Scientist: The target is a thioredoxin-like protein from Bacillales, possibly a single domain of it, and the binder is a nanobody of 113 residues.

Target sequence: MKPIRYMLLGFLAIIIFSGCSKSSKEFIEELKPQHSNYKLHLFYTDGSTPYNEMNEVQVFINSSPVFKDNITEMNGHDYSERLNKKLKKLGITTYPMYVLMNKDGVVYKSPYLSEMKSLIKQELKLN

Starting nanobody: QVQLQESGGGLVQPGGSLRLSCAASGTILSEHVTGWYRQAPGKERELVASIFPQNFIFYAESVEGRFTISRDNVKNTLYLQMNSLKPEDTAMYYCRDETRNSWGQGTQVTVSS

Here is the predicted structure of the unmutated complex.
Amino acid sequence: MKPIRYMLLGFLAIIIFSGCSKSSKEFIEELKPQHSNYKLHLFYTDGSTPYNEMNEVQVFINSSPVFKDNITEMNGHDYSERLNKKLKKLGITTYPMYVLMNKDGVVYKSPYLSEMKSLIKQELKLN
Amino acid sequence: QVQLQESGGGLVQPGGSLRLSCAASGTILSEHVTGWYRQAPGKERELVASIFPQNFIFYAESVEGRFTISRDNVKNTLYLQMNSLKPEDTAMYYCRDETRNSWGQGTQVTVSS
């Protein structure tokens, strides 16, 4: 027998890989950009509208033509138990969560807007 | 002066669809945070969906997956496509320019068999 730790990690790795089930793959497809190189998602907490966070993102995107040209699809998402279950399968358990998508899937995720701004600059090679 | 005119409301059966329109003048919707609100009898007015100038979109949990907000910048018109309507969607629906704090007069949506 492999050590219980290795067997549990192996099983967890299989579960994580199998956690990219048909429903998780369908959810990822729903989050991908349709008409843009990138799509930004904000998954927000229960009970409030994330207008301040959405406005800060908009200010950031407007700060450069490179951002505006590459990130033209952006969605904020209200909390729901159904959405939370789907997000948990993608390893998203902290709110708020910013998620950057391209046509291949998740590029970056971060609960911190300042970190997401830096990652977007790095992704688009803008220093 | 800002003018927002809603249309497209009506009576529809459960599971049906409606498309609301909000024609704007005296403001440029594509430069503002705009959205749809609704008020059911005896309830407070609540946000349904909003759209920011860069098409950053937010939906209330109760409508996500069923409703779609969009904006035609050439026609200066805001839309709400409402699918899979339920009796609990019955309300007066209002267009709002959040930036100007301006409201339309409302259009009634009634979902009843």

Both chains are numbered sequentially, without an antibody numbering scheme. How does the starting design sit?

Colleague: Every structure here is computed, and every effect on binding is a model's judgment of the interface, not a measurement. The nanobody uses mainly CDR2. Its Phe52, Pro53 and Gln54 lie along a target helix bearing Tyr51, Met54 and Gln58, and its Phe56 sits between that helix and a neighbouring strand. Binder Ile57 pairs its backbone with target Met74 and Gly76 on the strand, while binder Phe58 covers a patch around target Met54 and Gly76. At the edges, the nanobody's framework residues Glu61 and Glu64 hydrogen-bond to target Asp78 and His77 respectively, and its CDR3 Glu98 does so to target Tyr51.

Scientist: What does Phe52Leu in CDR2 do?

Colleague: It is predicted to be tolerated, with no real gain, so the start remains the running best. Leucine touches the same target residues as phenylalanine: Tyr51, Met54, Asn55 and Gln58. A smaller hydrophobic side chain apparently covers this stretch of helix adequately.

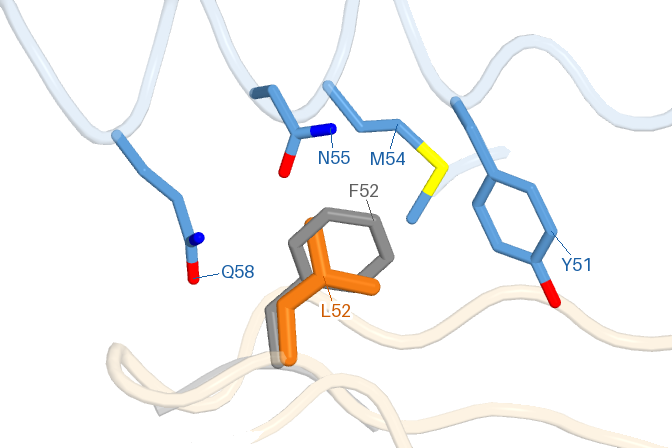
Phe52Leu beside target Tyr51, Met54, Asn55 and Gln58, with the old side chain gray, the new one orange and target residues blue. The close-ups each come from a single predicted structure, whose polar contacts are dashed; only those that persist from model to model count as bonds in the text.

Scientist: How about Phe58Leu in CDR2 with Glu98Asp in CDR3?

Colleague: Predicted affinity falls, and the pair is dropped. Binder Phe58 spans target Thr49, Pro50, Met54 and Gly76 through Asp78, and binder Glu98 reaches target Tyr51. The variant has no reliable placement, so its contacts are unknown. Leucine may fit poorly, or the shorter aspartate may fall short of the tyrosine; the two can't be separated.

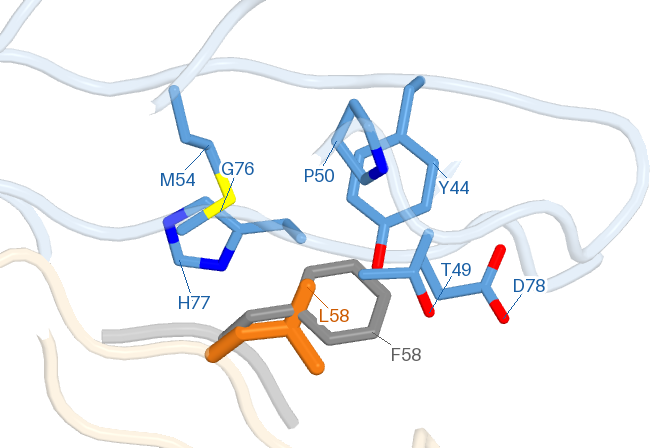
Phe58Leu with target Thr49, Pro50, Met54, Gly76, His77 and Asp78.

Scientist: And Phe52Leu together with Phe56Ser, both in CDR2?

Colleague: That candidate is far less likely to bind, by the model, and no trustworthy complex emerges. Since Phe52Leu alone is tolerated, suspicion falls on the serine. The binder's Phe56 rests against target Met54, Val57, Met74 and Asn75, a largely hydrophobic pocket that a small polar side chain would probably leave unfilled.

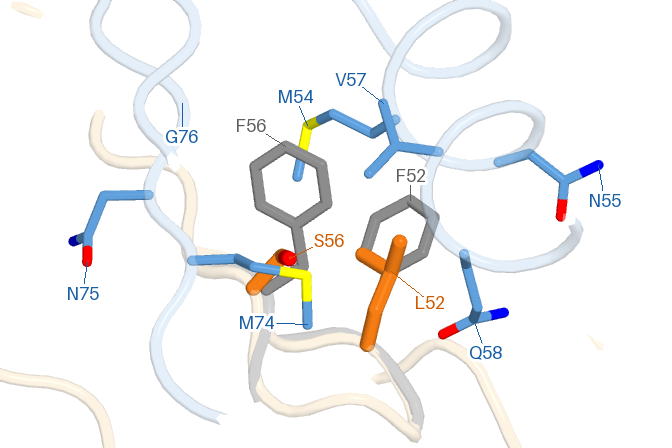
Phe56Ser and Phe52Leu, laid onto the earlier design's pose, near target Met54, Val57, Gln58 and Met74.

Scientist: What about Phe56Tyr and Phe58Tyr in the same loop?

Colleague: They are predicted to be severely damaging. Both binder rings originally touch target Met54, and with tyrosines the model can't settle on a binding mode. A hydroxyl needs room and a hydrogen-bond partner, which one or both sites may lack.

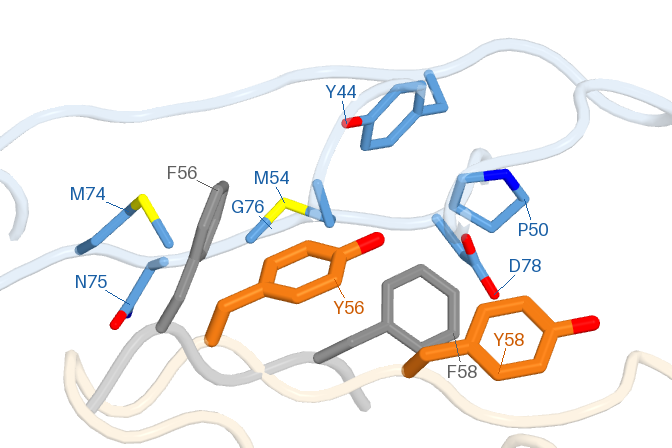
Phe56Tyr and Phe58Tyr among target Tyr44, Pro50, Met54, Met74 and Gly76.

Scientist: How does Tyr59Gly, also in CDR2, fare?

Colleague: Predicted affinity is about level, so it isn't kept. The tyrosine only grazes target Asn75, Gly76 and Asp78, whereas glycine forms backbone hydrogen bonds with the latter two. Binder Ser50 also gains a hydrogen bond to target Thr49, and binder Phe58 reaches target Tyr44. However, binder Phe52 slips away from target Asn55 and Gln58, and binder Gln54 loses its backbone bond to that glutamine. The gains and losses seem to cancel.

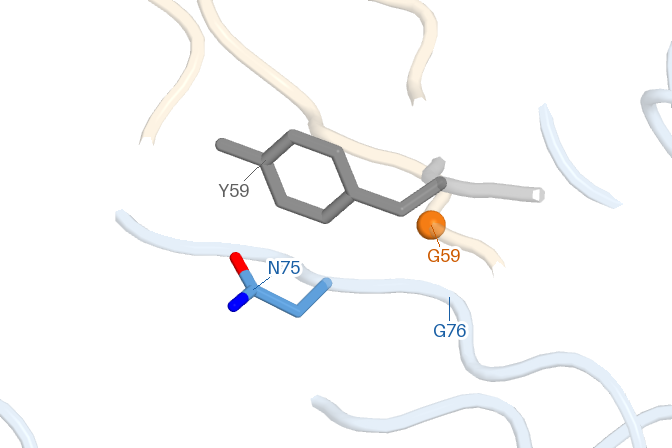
Tyr59Gly next to target Asn75 and Gly76.

Scientist: Take Val33Ile in CDR1 with Phe52Leu.

Colleague: This pair is predicted to be advantageous and becomes the running best. Binder Val33 has no steady contact, but isoleucine, one carbon larger, reaches target Tyr51. Binder Leu52 keeps target Tyr51, Met54 and Gln58 while leaving Asn55. As the leucine alone changes little, I infer that the isoleucine supplies the gain, possibly helped by its smaller partner.

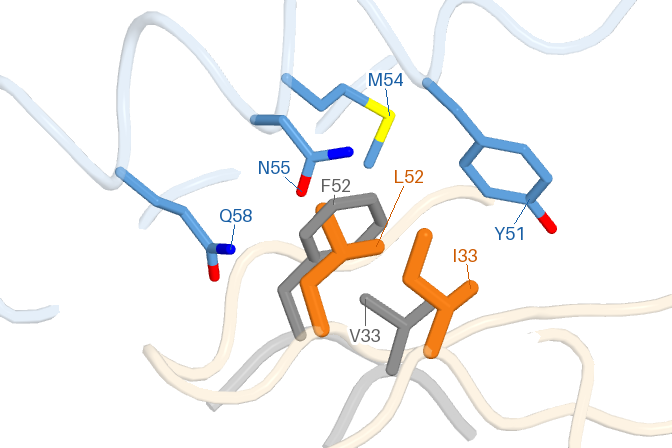
Val33Ile and Phe52Leu facing target Tyr51, Met54, Asn55 and Gln58.

Scientist: On that design, what do the CDR2 mutations Gln54Leu and Tyr59Ser do?

Colleague: Predicted affinity rises sharply, and both join the running best. Binder Leu54 retains the glutamine's backbone hydrogen bond to target Gln58 and its contacts with Gln58 and Asn62, and it adds target Ile61. Binder Ser59, like the tyrosine, merely brushes the target. Leucine meeting isoleucine is a plausible hydrophobic gain, but neither mutation appears alone, so the credit belongs to the pair.

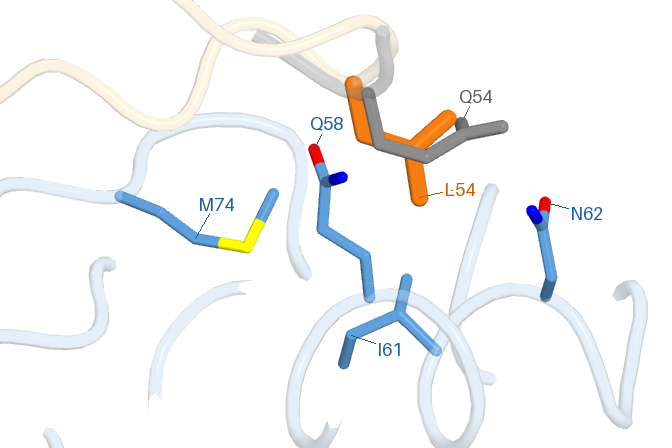
Gln54Leu near target Gln58, Ile61, Asn62 and Met74.

Scientist: What happens with Phe58Val in CDR2?

Colleague: The candidate is more likely to bind, by the model, and takes over as the running best. Valine keeps target Met54 and Gly76 but gives up Thr49, Pro50, His77 and Asp78, so the contacts don't explain the gain. Perhaps valine's preference for an extended backbone supports the strand pairing next door at binder Ile57.

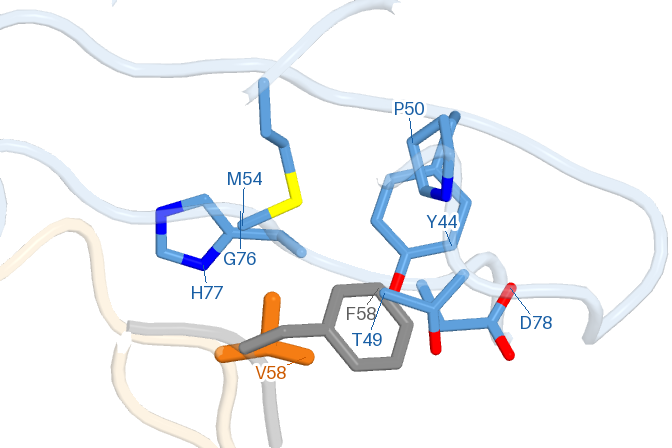
Phe58Val with target Thr49, Pro50, Met54, Gly76, His77 and Asp78.

Scientist: And Phe56Ile with its neighbour Ile57Phe?

Colleague: Predicted affinity falls steeply, and the running best stands. In that design, binder Phe56 touches target Met54, Val57, Gln58, Met74 and Asn75, while binder Ile57 pairs with the target strand. The swap leaves no dependable pose. Isoleucine may not fill the space of a flat ring, or the new phenylalanine may disturb the pairing. Either way, keeping the same composition isn't enough.

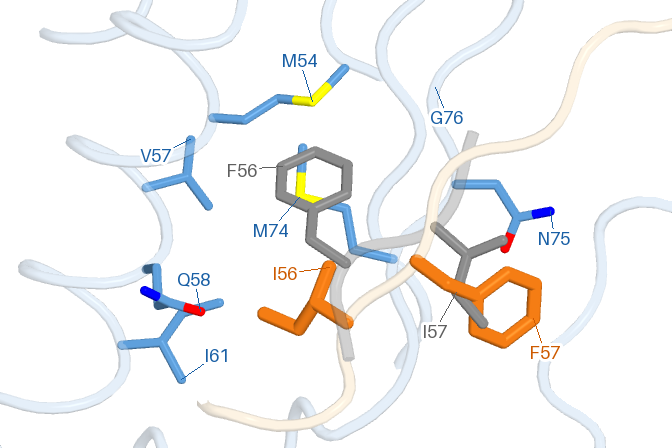
Phe56Ile and Ile57Phe near target Met54, Val57, Met74, Asn75 and Gly76.

Scientist: How do Leu52Glu and Ile57Gln in CDR2 compare?

Colleague: They make binding much less likely, by the model, which finds no convincing placement. Glutamate would put a charge where leucine lies against target Tyr51 and Met54. Glutamine could still bond through its backbone to target Met74 and Gly76, but it favors a strand less than isoleucine does. Either mutation could be responsible.

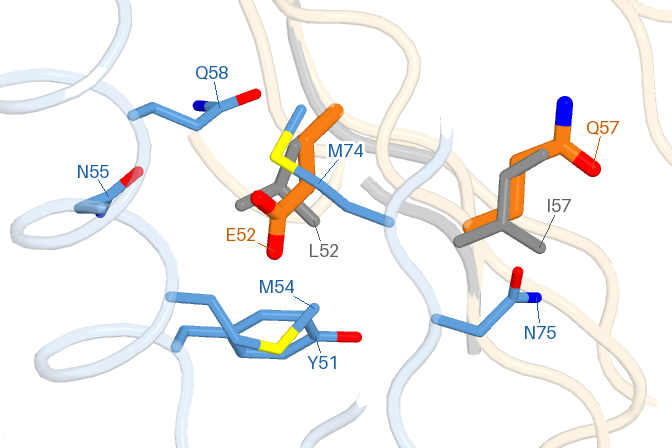
Leu52Glu and Ile57Gln, laid onto the earlier design's pose, near target Tyr51, Met54, Gln58 and Met74.

Scientist: What of Ser50Arg and Pro53Lys, again in CDR2?

Colleague: That pair is predicted to be highly damaging. Arginine preserves the serine's hydrogen bond and contact with target Tyr51 and adds a bond to target Thr49. Lysine, like proline, only skims target Gln58. Elsewhere, binder Val58 loses target Gly76, and binder Glu98 loses target Tyr51. The bulky arginine may displace its surroundings, or losing proline may loosen the loop.

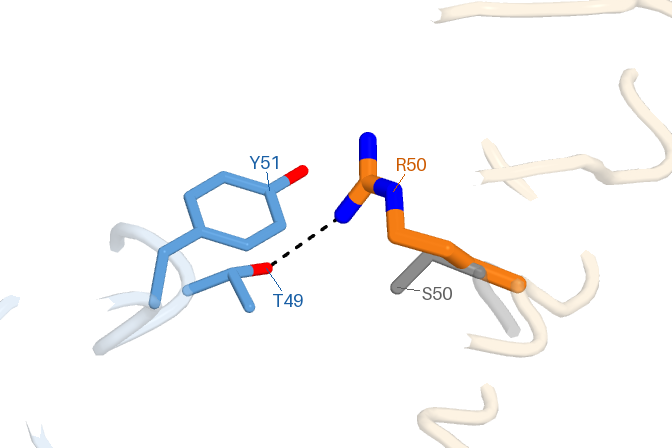
Ser50Arg beside target Thr49 and Tyr51.

Scientist: What does Phe56Ser do on its own?

Colleague: Predicted affinity falls a long way. Serine hydrogen-bonds to target Gln58 and still touches Met74, but the ring's contacts with target Met54, Val57 and Asn75 vanish. Binder Leu54 also loses target Ile61. This isolates position 56, and it suggests that new polar bonds can't replace the ring's filling of the pocket.

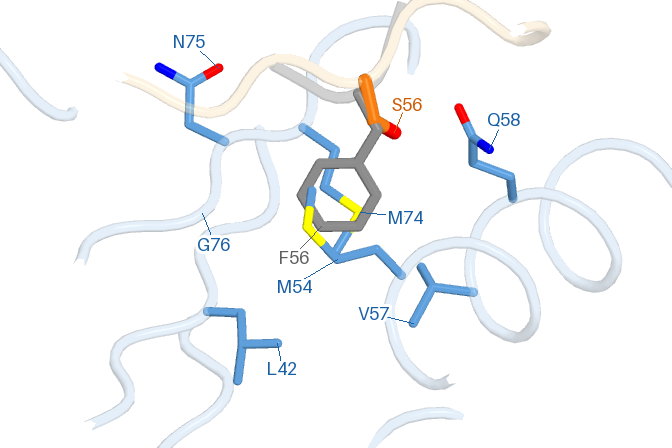
Phe56Ser among target Met54, Val57, Gln58, Met74 and Asn75.

Scientist: Consider Leu52Phe with Phe56Tyr.

Colleague: This candidate is much less likely to bind, by the model, and its pose is uncertain. Both binder positions normally touch target Met54 and Gln58. Both candidates carrying Tyr56 fare badly, consistent with a hydroxyl being unwelcome in that pocket. Still, the tyrosine never comes alone, and the restored Phe52 may contribute.

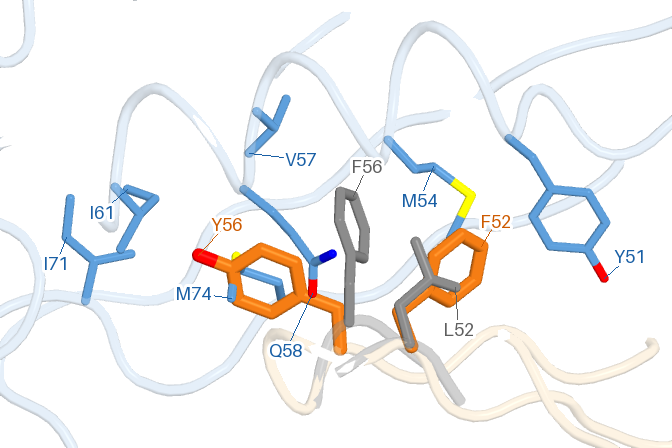
Leu52Phe and Phe56Tyr, laid onto the earlier design's pose, near target Tyr51, Met54, Val57, Gln58 and Met74.

Scientist: And Leu52Pro?

Colleague: It is predicted to be very damaging. Leucine lies across target Tyr51, Met54 and Gln58, whereas proline yields no credible complex. Proline has less reach, lacks a backbone NH and here directly precedes binder Pro53, so it may distort CDR2 as well as uncover the helix.

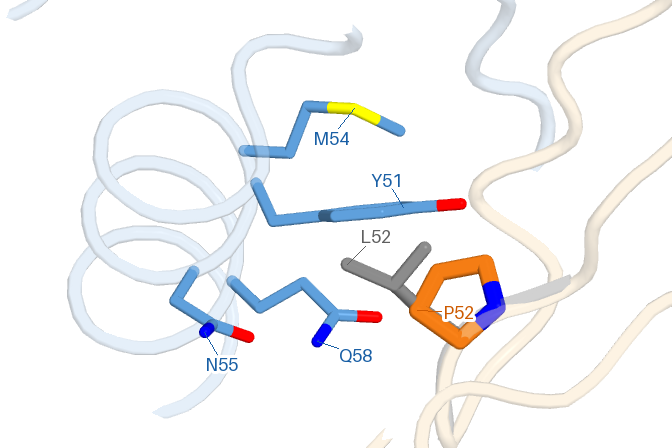
Leu52Pro, laid onto the earlier design's pose, beside target Tyr51, Met54, Asn55 and Gln58.

Scientist: Over in CDR3, what does Glu98Gln do?

Colleague: It is predicted to be tolerated, without improving on the running best, so glutamate stays. Both side chains lean on target Tyr51, and the starting design's hydrogen bond is already absent. They are similar in length, and the charge seems to matter little.

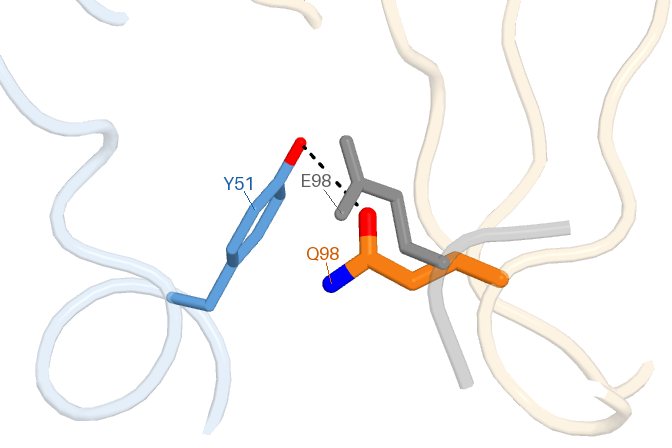
Glu98Gln against target Tyr51.

Scientist: What about Leu52Phe and Leu54Gln, which restore starting residues in CDR2?

Colleague: Predicted affinity falls heavily, and neither is kept. The leucines cover the target helix from Tyr51 to Asn62, and without them the model can't place the nanobody with confidence. Losing the hydrophobic contact with target Ile61 may matter. Yet the start docks with both restored residues, so their effect probably depends on the binder's mutations at 33, 58 and 59.

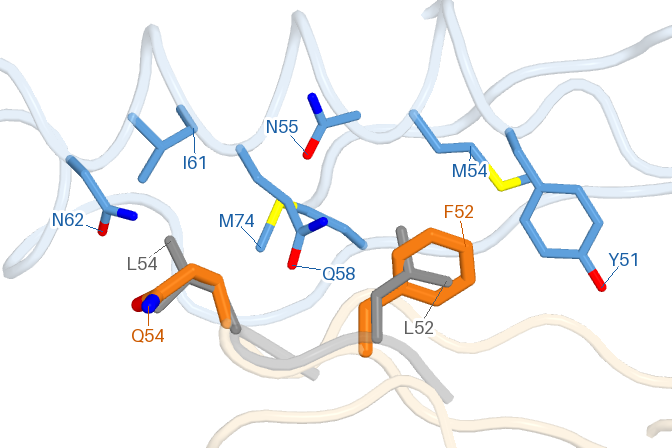
Leu52Phe and Leu54Gln along target Tyr51, Met54, Gln58, Ile61 and Asn62.

Scientist: Which design is best overall?

Colleague: The one carrying Val33Ile, Phe52Leu, Gln54Leu, Phe58Val and Tyr59Ser. Its predicted affinity is far above the start's, and its modelled interface is confident.

Final nanobody: QVQLQESGGGLVQPGGSLRLSCAASGTILSEHITGWYRQAPGKERELVASILPLNFIVSAESVEGRFTISRDNVKNTLYLQMNSLKPEDTAMYYCRDETRNSWGQGTQVTVSS

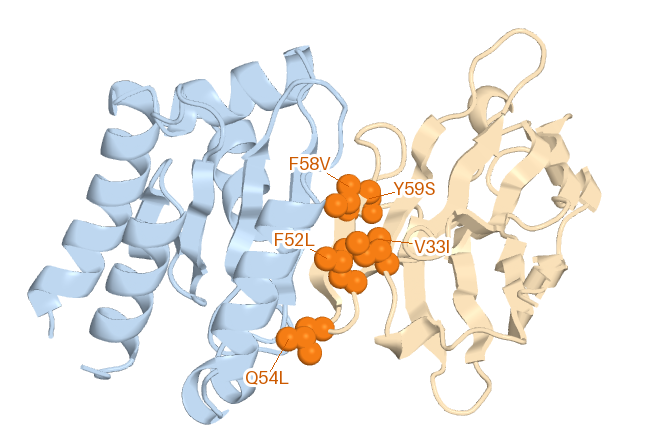
The whole final complex, with the target pale blue, the binder pale orange and side chains that differ from the start as orange spheres.

Scientist: So what does this target want from a binder?

Colleague: The predictions favor hydrophobic side chains along its helix and backbone pairing with its strand. On the binder, that means phenylalanine at 56, between target Met54, Val57 and Met74, followed by Ile57 bonding through its backbone and a compact valine at 58. They favor Ile33 and Leu52 against target Tyr51, and Leu54 reaching target Ile61, a gain seen together with Ser59. Binder Ser50 hydrogen-bonds to target Tyr51, and position 98 accepts glutamate or glutamine. At the rim, binder Glu61 forms a salt bridge with target Arg82 and binder Glu64 hydrogen-bonds to target His77, though neither is varied.

The clearest things to avoid in the binder are serine at 56 and proline at 52. Tyrosine or isoleucine at 56, a charge at 52, replacements at 57, and Arg50 with Lys53 also look unfavorable, on evidence from paired mutations only. In these predictions, an extra hydrogen bond doesn't make up for lost hydrophobic fit.